Student: A glutamine on one of the target's helices sits ringed by binder side chains. The target is a DUF3024 domain-containing protein from Vibrio, possibly just one domain of it, and the binder is a nanobody.

Target sequence: MAFSEFECARYLKMMEQCVEAIRPPQAIRAQIDFVAEIDNQSLMLYELSSSFSRDGSTQRYPVAKITYVKTKKHWVLYGMRASGKWMKHSTHTLLELAIGTLQADPDSNFFG

Starting nanobody: QVQLQESGGGLVQAGGSLRLSCAASGRPFNFRLMGWYRQAPGKERELVATIRGRGRTGYADSVRGRFTIARDNAKNTVYLQMNSLNPEDTAVYYCNAFELDFALVEHYLYWGQGTQVTVSS

Backbone model:
């Protein structure tokens, strides 16, 4: 079952606070920026780049997702591999812990 | 403290090549983003090329196909190979690096002092 409208608003707000903590200074945001979205039962994090597409469009690259597994009542944090496949990083009982782990990037699995 | 130092600039004839280097001194960093900007006389600084920590690159249309950015993580150094240079490439070239230090919850954006590239016709 997808998140309720209330849950979507709450979870997106939490993820947007993470985005603000990791955003680069304004001077280089054309080069790299970030956005969060909700997709079904997942919170999605994308890296944006607007500076170098041939048509001037913003390129979106998935970085991470945090998925709620209802049957197990926990959150799973995934990172995007260079292969284009999602790789499970960790599981957490609280969304805040998953977001904190993503923001901390403890082994450079998400951002670098 | 961390400092970025560019080198490799100079005077070259049109059609020639130069290789710029930008070395970070101080301590090793996990730079999220490094890049090159340039500023010609009387113009605003413009972005030329970028490279992320995982190696994804980007180039301005005016240099695509002629310039190549590369990164040596072991040396904390970024390079800009510039081929088929033309007089419009004449500028001071600046490197930059962006780092987020999660232990200190700090954003660090560093700029070099610049290196002059002059392309004569």
């Amino acid at each position: 079952m997808a998140f309720s409208e209330f849950e979507c608003a709450r979870y997106l707000k939490m993820m947007e606070q993470c985005v603000e903590a990791i955003r680069p200074p304004q001077a280089i945001r054309a080069q790299i920026d970030f956005v969060a979205e909700i997709d079904n039962q997942s919170l999605m994090l994308y890296e944006l780049s607007s500076s170098f597409s041939r048509d001037g469009s913003t390129q979106r690259y998935p970085v991470a997702k945090i998925t709620y597994v209802k049957t197990k009542k926990h959150w799973v944090l995934y990172g995007m591999r260079a292969s284009g496949k999602w790789m499970k990083h960790s599981t957490h009982t609280l969304l805040e812990l998953a977001i904190g782990t993503l923001q901390a990037d403890p082994d450079s699995n998400f951002f670098g | 403290q961390v400092q970025l130092q560019e080198s490799g600039g100079g005077l070259v004839q049109a059609g020639g090549s130069l290789r710029l280097s930008c070395a970070a001194s101080g301590r090793p960093f996990n730079f999220r983003l490094m890049g090159w900007y340039r500023q010609a006389p009387g113009k605003e600084r413009e972005l030329v090329a970028t490279i992320r920590g995982r190696g994804r690159t980007g180039y301005a249309d005016s240099v695509r196909g002629r310039f190549t950015i590369a990164r040596d993580n072991a040396k904390n150094t970024v390079y800009l190979q510039m081929n088929s240079l033309n007089p419009e490439d004449t500028a001071v070239y600046y490197c930059n690096a962006f780092e987020l230090d999660f232990a200190l919850v700090e954003h660090y954006l560093y700029w070099g002092q610049g290196t002059q590239v002059t392309v004569s016709s």

Tutor: That is the target's Gln31, numbering each chain sequentially rather than by an antibody scheme. The binder's Tyr37 hydrogen-bonds to it, and Leu33, Leu47 and Thr50 pack around it. Every structure and outcome here comes from a prediction model, with nothing measured in an assay. Each candidate is compared with the reference, the best design so far.

Student: In the binder's CDR2, Thr50 rests against the target's Gln31 and Phe52. What does threonine 50 to glycine do?

Tutor: Predicted binding is about the same. Glycine hardly reaches either residue, so that packing seems dispensable in the starting design.

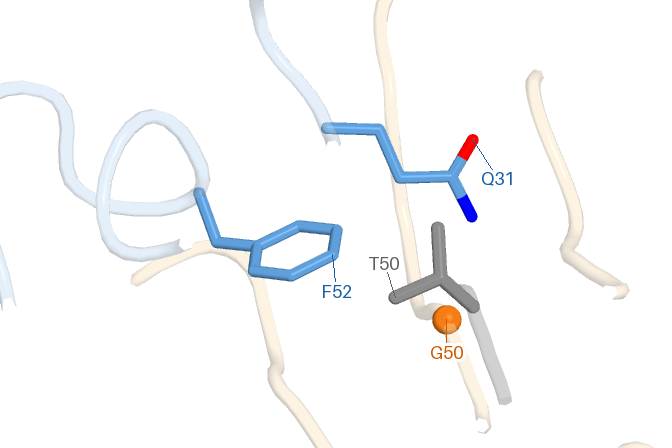
Threonine 50 to glycine beside Gln31 and Phe52, with the old side chain gray, the new residue orange and the target's residues blue. Here and below, any dashes link polar atoms that lie close in one sampled model; the text follows the consensus of the predictions, so the two can differ.

Student: And threonine 50 to isoleucine, against the same pair?

Tutor: Predicted affinity holds level. Isoleucine, branched like threonine, keeps both contacts, while the binder's Arg56 loses its salt bridge to the target's Glu47. A greasier side chain appears to bring no net gain.

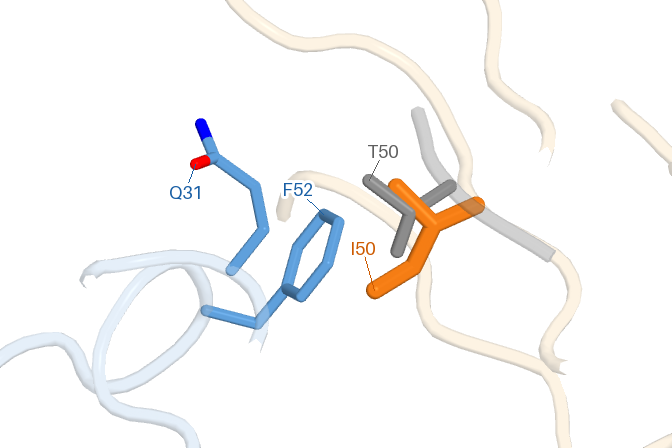
Threonine 50 to isoleucine, with the target's Gln31 and Phe52.

Student: Leu109 in CDR3 lies against the target's Pro25 and Ile28. What about leucine 109 to phenylalanine?

Tutor: The candidate is about as likely to bind, by the model. The ring finds no stable contact, which suggests the leucine's packing matters little.

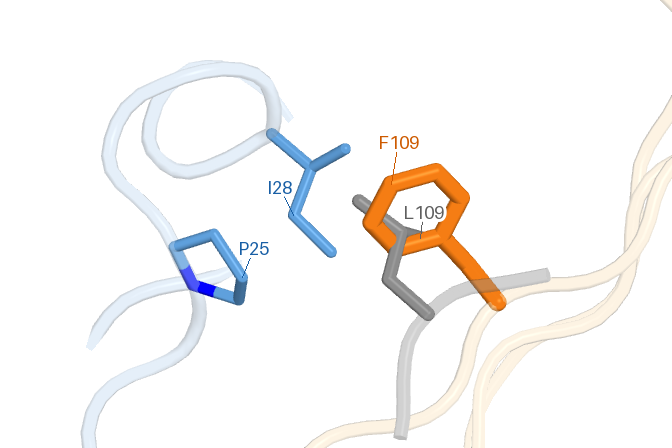
Leucine 109 to phenylalanine, with the target's Pro25 and Ile28.

Student: Also in CDR3, Phe102 touches the target's Ala104, Asp105 and Phe111. How does phenylalanine 102 to isoleucine fare?

Tutor: No real change in affinity is expected. Isoleucine keeps only Ala104, while the binder's Asp61 gains a salt bridge to the target's Arg54, perhaps offsetting the loss.

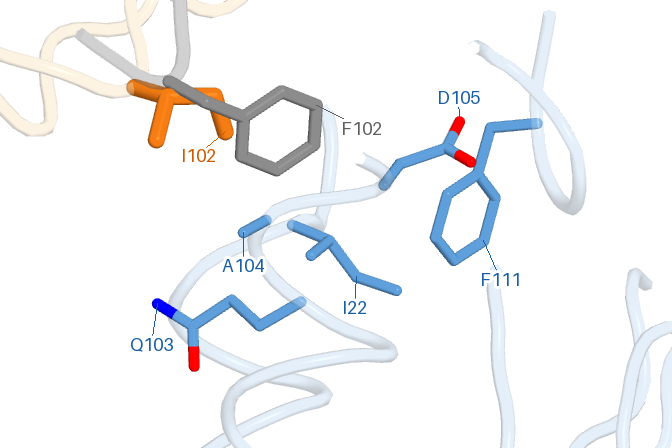
Phenylalanine 102 to isoleucine, near the target's Ala104, Asp105 and Phe111.

Student: Arg56 in CDR2 forms a salt bridge with the target's Glu47 and leans on its Tyr61. What follows from arginine 56 to threonine?

Tutor: Predicted binding stays much as it is, although threonine makes no lasting contact. The binder's Arg52 also pairs with Glu47, which may make Arg56 redundant.

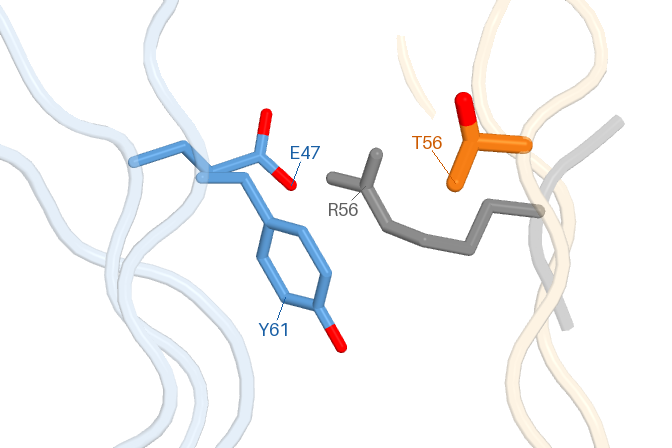
Arginine 56 to threonine, with the target's Glu47 and Tyr61.

Student: Phe98 in CDR3 covers the target's Pro24, Pro25 and Ile28. What about phenylalanine 98 to leucine?

Tutor: The model predicts similar affinity. Leucine lets go of the prolines but still meets Ile28, and that hydrophobic contact may be enough.

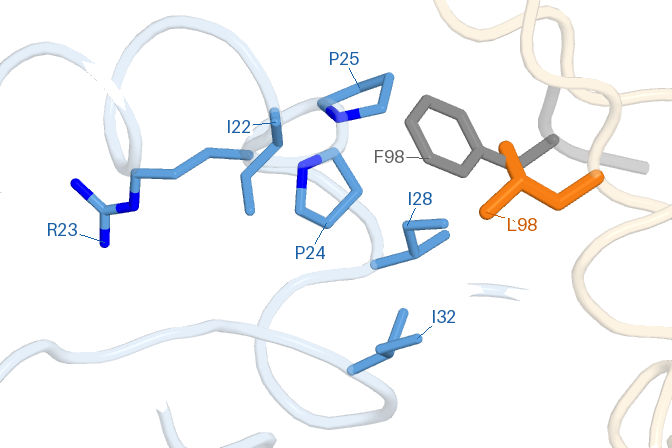
Phenylalanine 98 to leucine, near the target's Pro24, Pro25 and Ile28.

Student: Tyr59 in CDR2 only grazes the target's Phe52. Does tyrosine 59 to phenylalanine matter?

Tutor: Predicted binding is essentially unchanged. The ring brushes Phe52 as before, so the hydroxyl apparently contributes little.

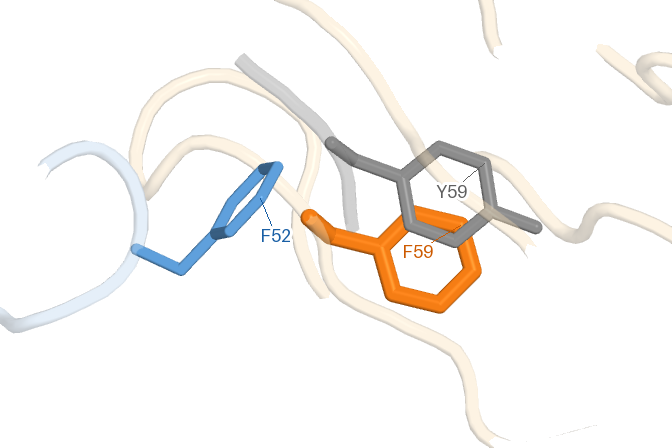
Tyrosine 59 to phenylalanine, with the target's Phe52.

Student: In the same loop, Gly53 just reaches the target's terminal Gly112. And glycine 53 to proline?

Tutor: It is expected to leave affinity about where it is. Proline packs against Gly112, but the binder's Arg52 and Arg54 lose hydrogen bonds to the backbone of the target's Gln31 and Met80, respectively. These effects may cancel, and the starting design remains the reference.

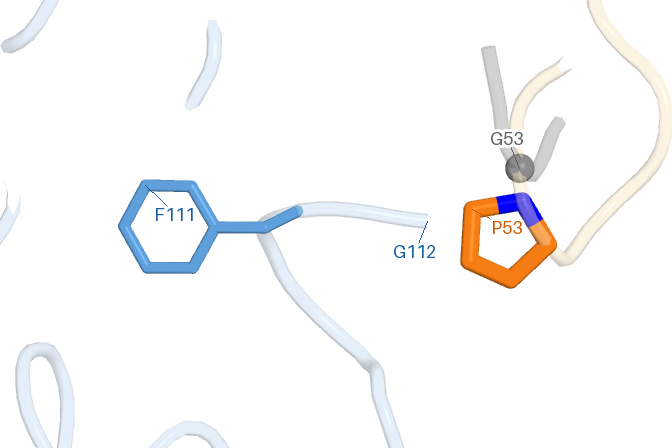
Glycine 53 to proline, with the target's Phe111 and Gly112.

Student: Val105 in CDR3 has no consistent contact with the target. What happens with valine 105 to glycine?

Tutor: Predicted binding is stronger, and this candidate becomes the reference. Glycine makes no steady contact either. Elsewhere, the binder's Thr50 gains a hydrogen bond to the target's Gln31, while Arg52 loses its bond to that residue's backbone. The contacts don't explain the gain, though glycine may let the loop bend more comfortably.

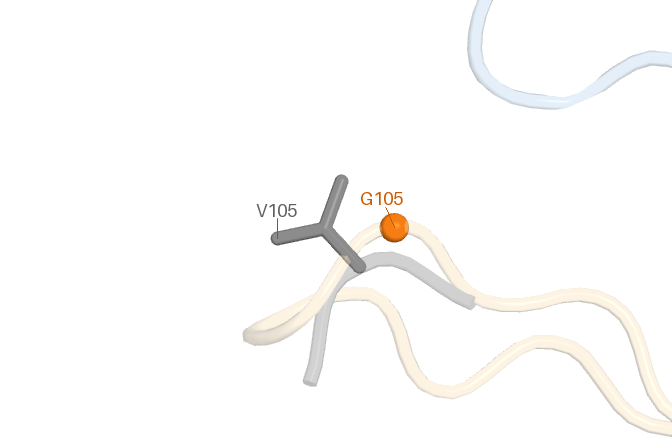
Valine 105 to glycine, with no target residue near enough to draw.

Student: The binder's Phe102 now touches the target's Gln103, Ala104 and Asp105. What about phenylalanine 102 to asparagine?

Tutor: Predicted affinity barely moves. Asparagine hydrogen-bonds to the backbone of Gln103 and Ala104 and still packs on the latter. Taken with the isoleucine result, this spot seems to accept both polar and nonpolar side chains.

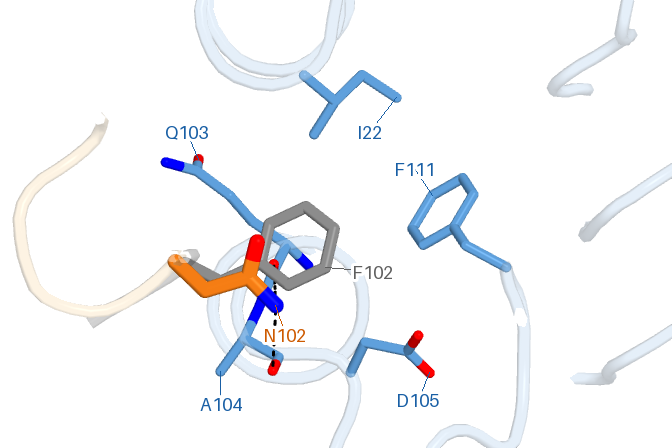
Phenylalanine 102 to asparagine, near the target's Gln103, Ala104 and Asp105.

Student: Arg32 in CDR1 packs against the target's Phe111. How does arginine 32 to tyrosine do?

Tutor: Predicted affinity rises, and the tyrosine joins Gly105 in the reference. Its ring nestles among the target's Ile32, Phe34 and Phe111, and it both touches and hydrogen-bonds to Glu47. A hydrophobic patch with an acid at its rim plausibly suits a ring with a polar tip better than a flexible, charged chain.

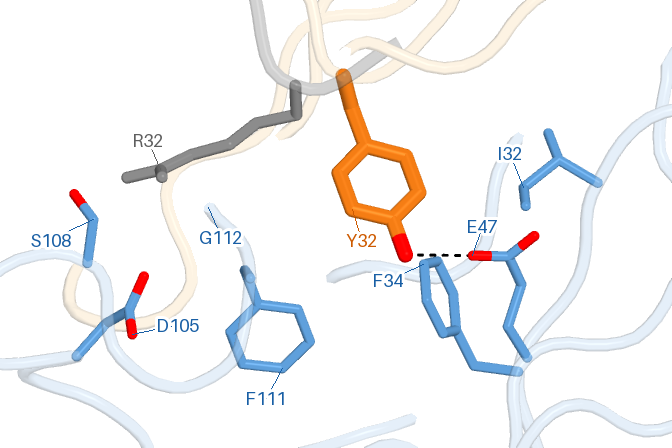
Arginine 32 to tyrosine, with the target's Ile32, Phe34, Glu47 and Phe111.

Student: The binder's Arg56 still meets the target's Glu47 and Tyr61. What about arginine 56 to tryptophan?

Tutor: This candidate is less likely to bind, by the model, so arginine stays. Tryptophan packs on the target's Tyr61 and Met80, but the binder's Leu33 and Tyr37 lose their hold on Gln31. Threonine gave up the salt bridge without a predicted cost, so the likelier problem is bulk nudging the binder off the glutamine.

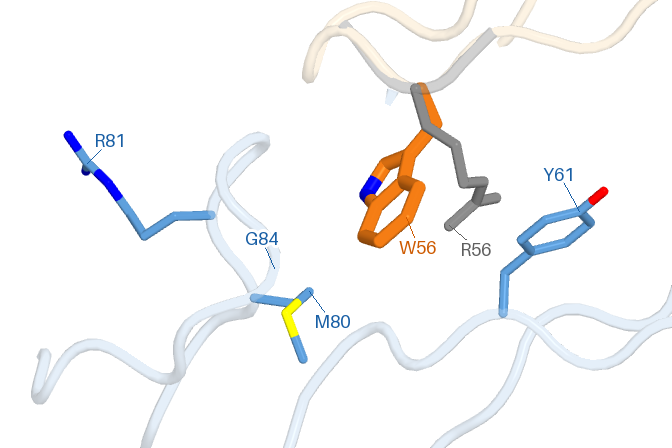
Arginine 56 to tryptophan, with the old binder laid onto the new pose, near the target's Tyr61 and Met80.

Student: His107 in CDR3 hydrogen-bonds to the backbone of the target's Ala21 and Arg23, and packs on that arginine. What does histidine 107 to threonine give?

Tutor: Predicted binding is much stronger, making this the new reference. Threonine gives up those bonds and packs against the target's Ile22, while the binder's Leu100 now reaches the target's Phe111. The binder's Arg54 also bonds to the backbone of Met80. A smaller side chain may let CDR3 settle closer onto the hydrophobic surface.

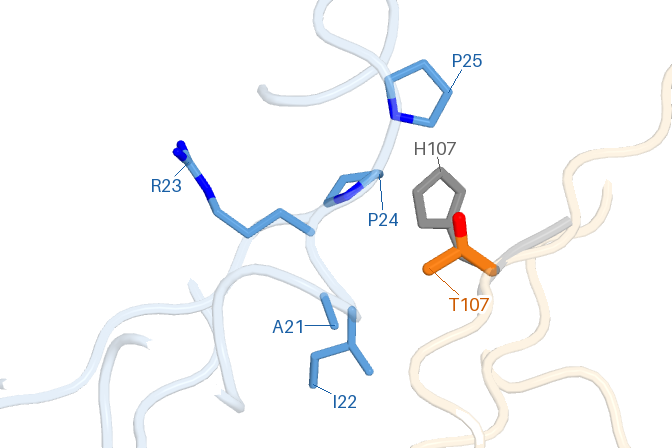
Histidine 107 to threonine, beside the target's Ala21, Ile22 and Arg23.

Student: That Leu100 sits among the target's Ile22, Phe34 and Phe111. What about leucine 100 to isoleucine?

Tutor: The swap is expected to reduce affinity, and leucine is kept. Isoleucine retains Ile22 and Phe34 but misses Phe111, and the binder's Phe102 loses contact with the target's Cys18. The two side chains are the same size, so branching nearer the backbone probably fits this hollow less well.

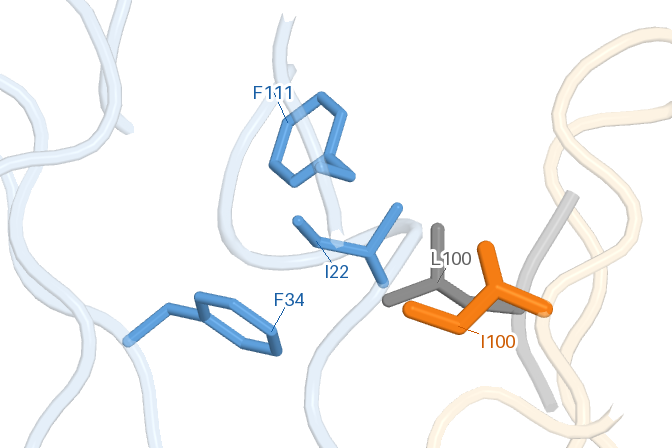
Leucine 100 to isoleucine, with the target's Ile22, Phe34 and Phe111.

Student: The binder's Phe98 now rests on the target's Pro24 and Ile28. And phenylalanine 98 to methionine?

Tutor: Predicted affinity falls sharply. The pose shifts, methionine meets the target's Ile32 instead, and the binder's Leu33 and Tyr37 lose contacts with Gln31. Leucine held Ile28 and was tolerated, though in an earlier reference, so that contact may matter more than aromaticity. Phenylalanine stays.

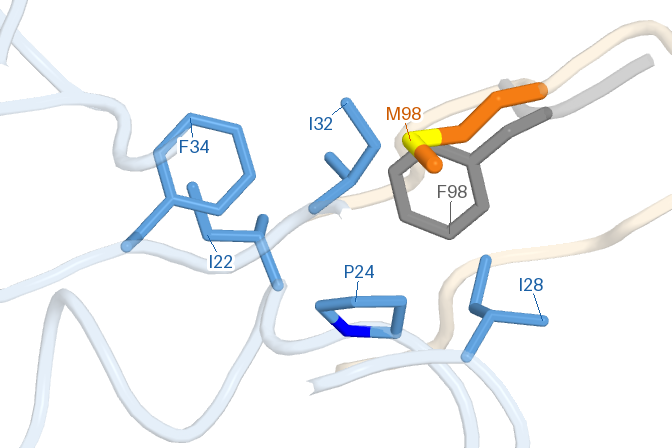
Phenylalanine 98 to methionine, near the target's Pro24, Ile28 and Ile32.

Student: Gly58 in CDR2 lightly touches the target's Ser51 and Phe52. What comes of glycine 58 to isoleucine?

Tutor: By the model, it is far less likely to bind, so glycine remains. Isoleucine only skims the target's Glu47, Ser49 and Gln59, while the binder's Leu33 and Thr50 come away from Gln31. There is probably too little room here for a branched side chain.

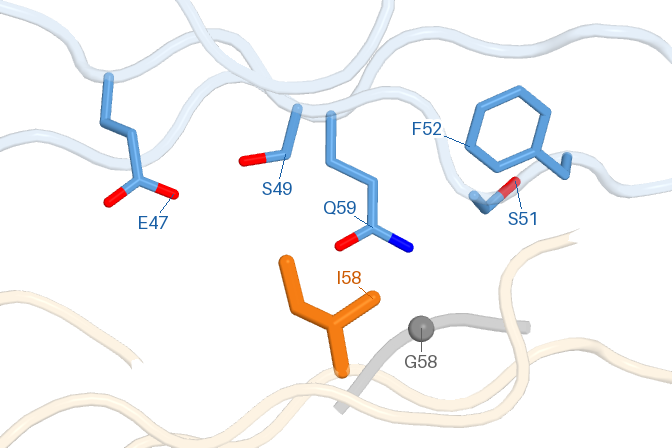
Glycine 58 to isoleucine, near the target's Glu47, Ser49, Ser51, Phe52 and Gln59.

Student: The binder's Thr50 now hydrogen-bonds to the target's Gln31 and packs on it and Phe52. What about threonine 50 to proline?

Tutor: Predicted binding is much weaker. Proline keeps only Phe52. Glycine and isoleucine also lack a hydroxyl and were tolerated, but in the starting design, before this hydrogen bond formed. The bond may matter now, or proline, with its rigid ring and no backbone NH, may distort the binder's strand.

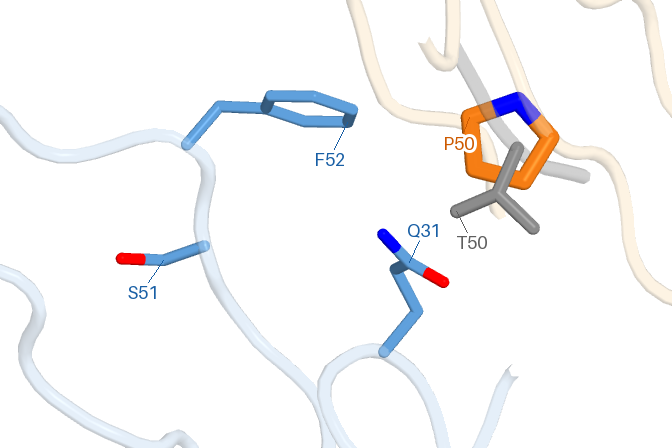
Threonine 50 to proline, with the target's Gln31, Ser51 and Phe52.

Student: Which design comes out best overall?

Tutor: The one carrying valine 105 to glycine, arginine 32 to tyrosine and histidine 107 to threonine. Its predicted binding is far stronger than the starting nanobody's, and its interface is modelled with confidence.

Final nanobody: QVQLQESGGGLVQAGGSLRLSCAASGRPFNFYLMGWYRQAPGKERELVATIRGRGRTGYADSVRGRFTIARDNAKNTVYLQMNSLNPEDTAVYYCNAFELDFALGETYLYWGQGTQVTVSS

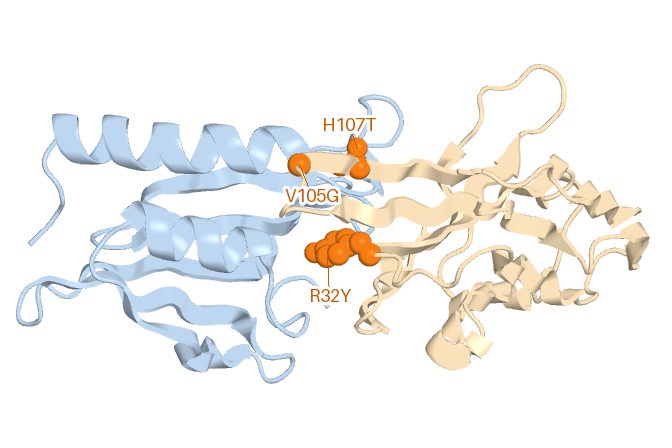
The whole final complex, with the target pale blue, the binder pale orange and the side chains that differ from the start as orange spheres.

Student: So what does this target want from a binder?

Tutor: The predictions favor keeping its Gln31 enclosed, with hydrogen bonds from the binder's Tyr37, Thr50 and Asn96 and packing from Leu33 and Leu47. Every candidate with weaker predicted binding loses some contact with that glutamine.

They also favor close-fitting cover for the target's hydrophobic surface. That means tyrosine at binder position 32, reaching Phe34, Phe111 and Glu47, and leucine at 100 among Ile22, Phe34 and Phe111. A hydrophobic residue at 98 should stay on Ile28, a small threonine at 107 should meet Ile22, and glycine suits the loop at 105.

Binder positions 53, 59, 102 and 109 look forgiving for the swaps tried, and the salt bridge from 56 looks optional. The predictions argue against bulk at 56 or 58, proline at 50, methionine at 98 and isoleucine at 100.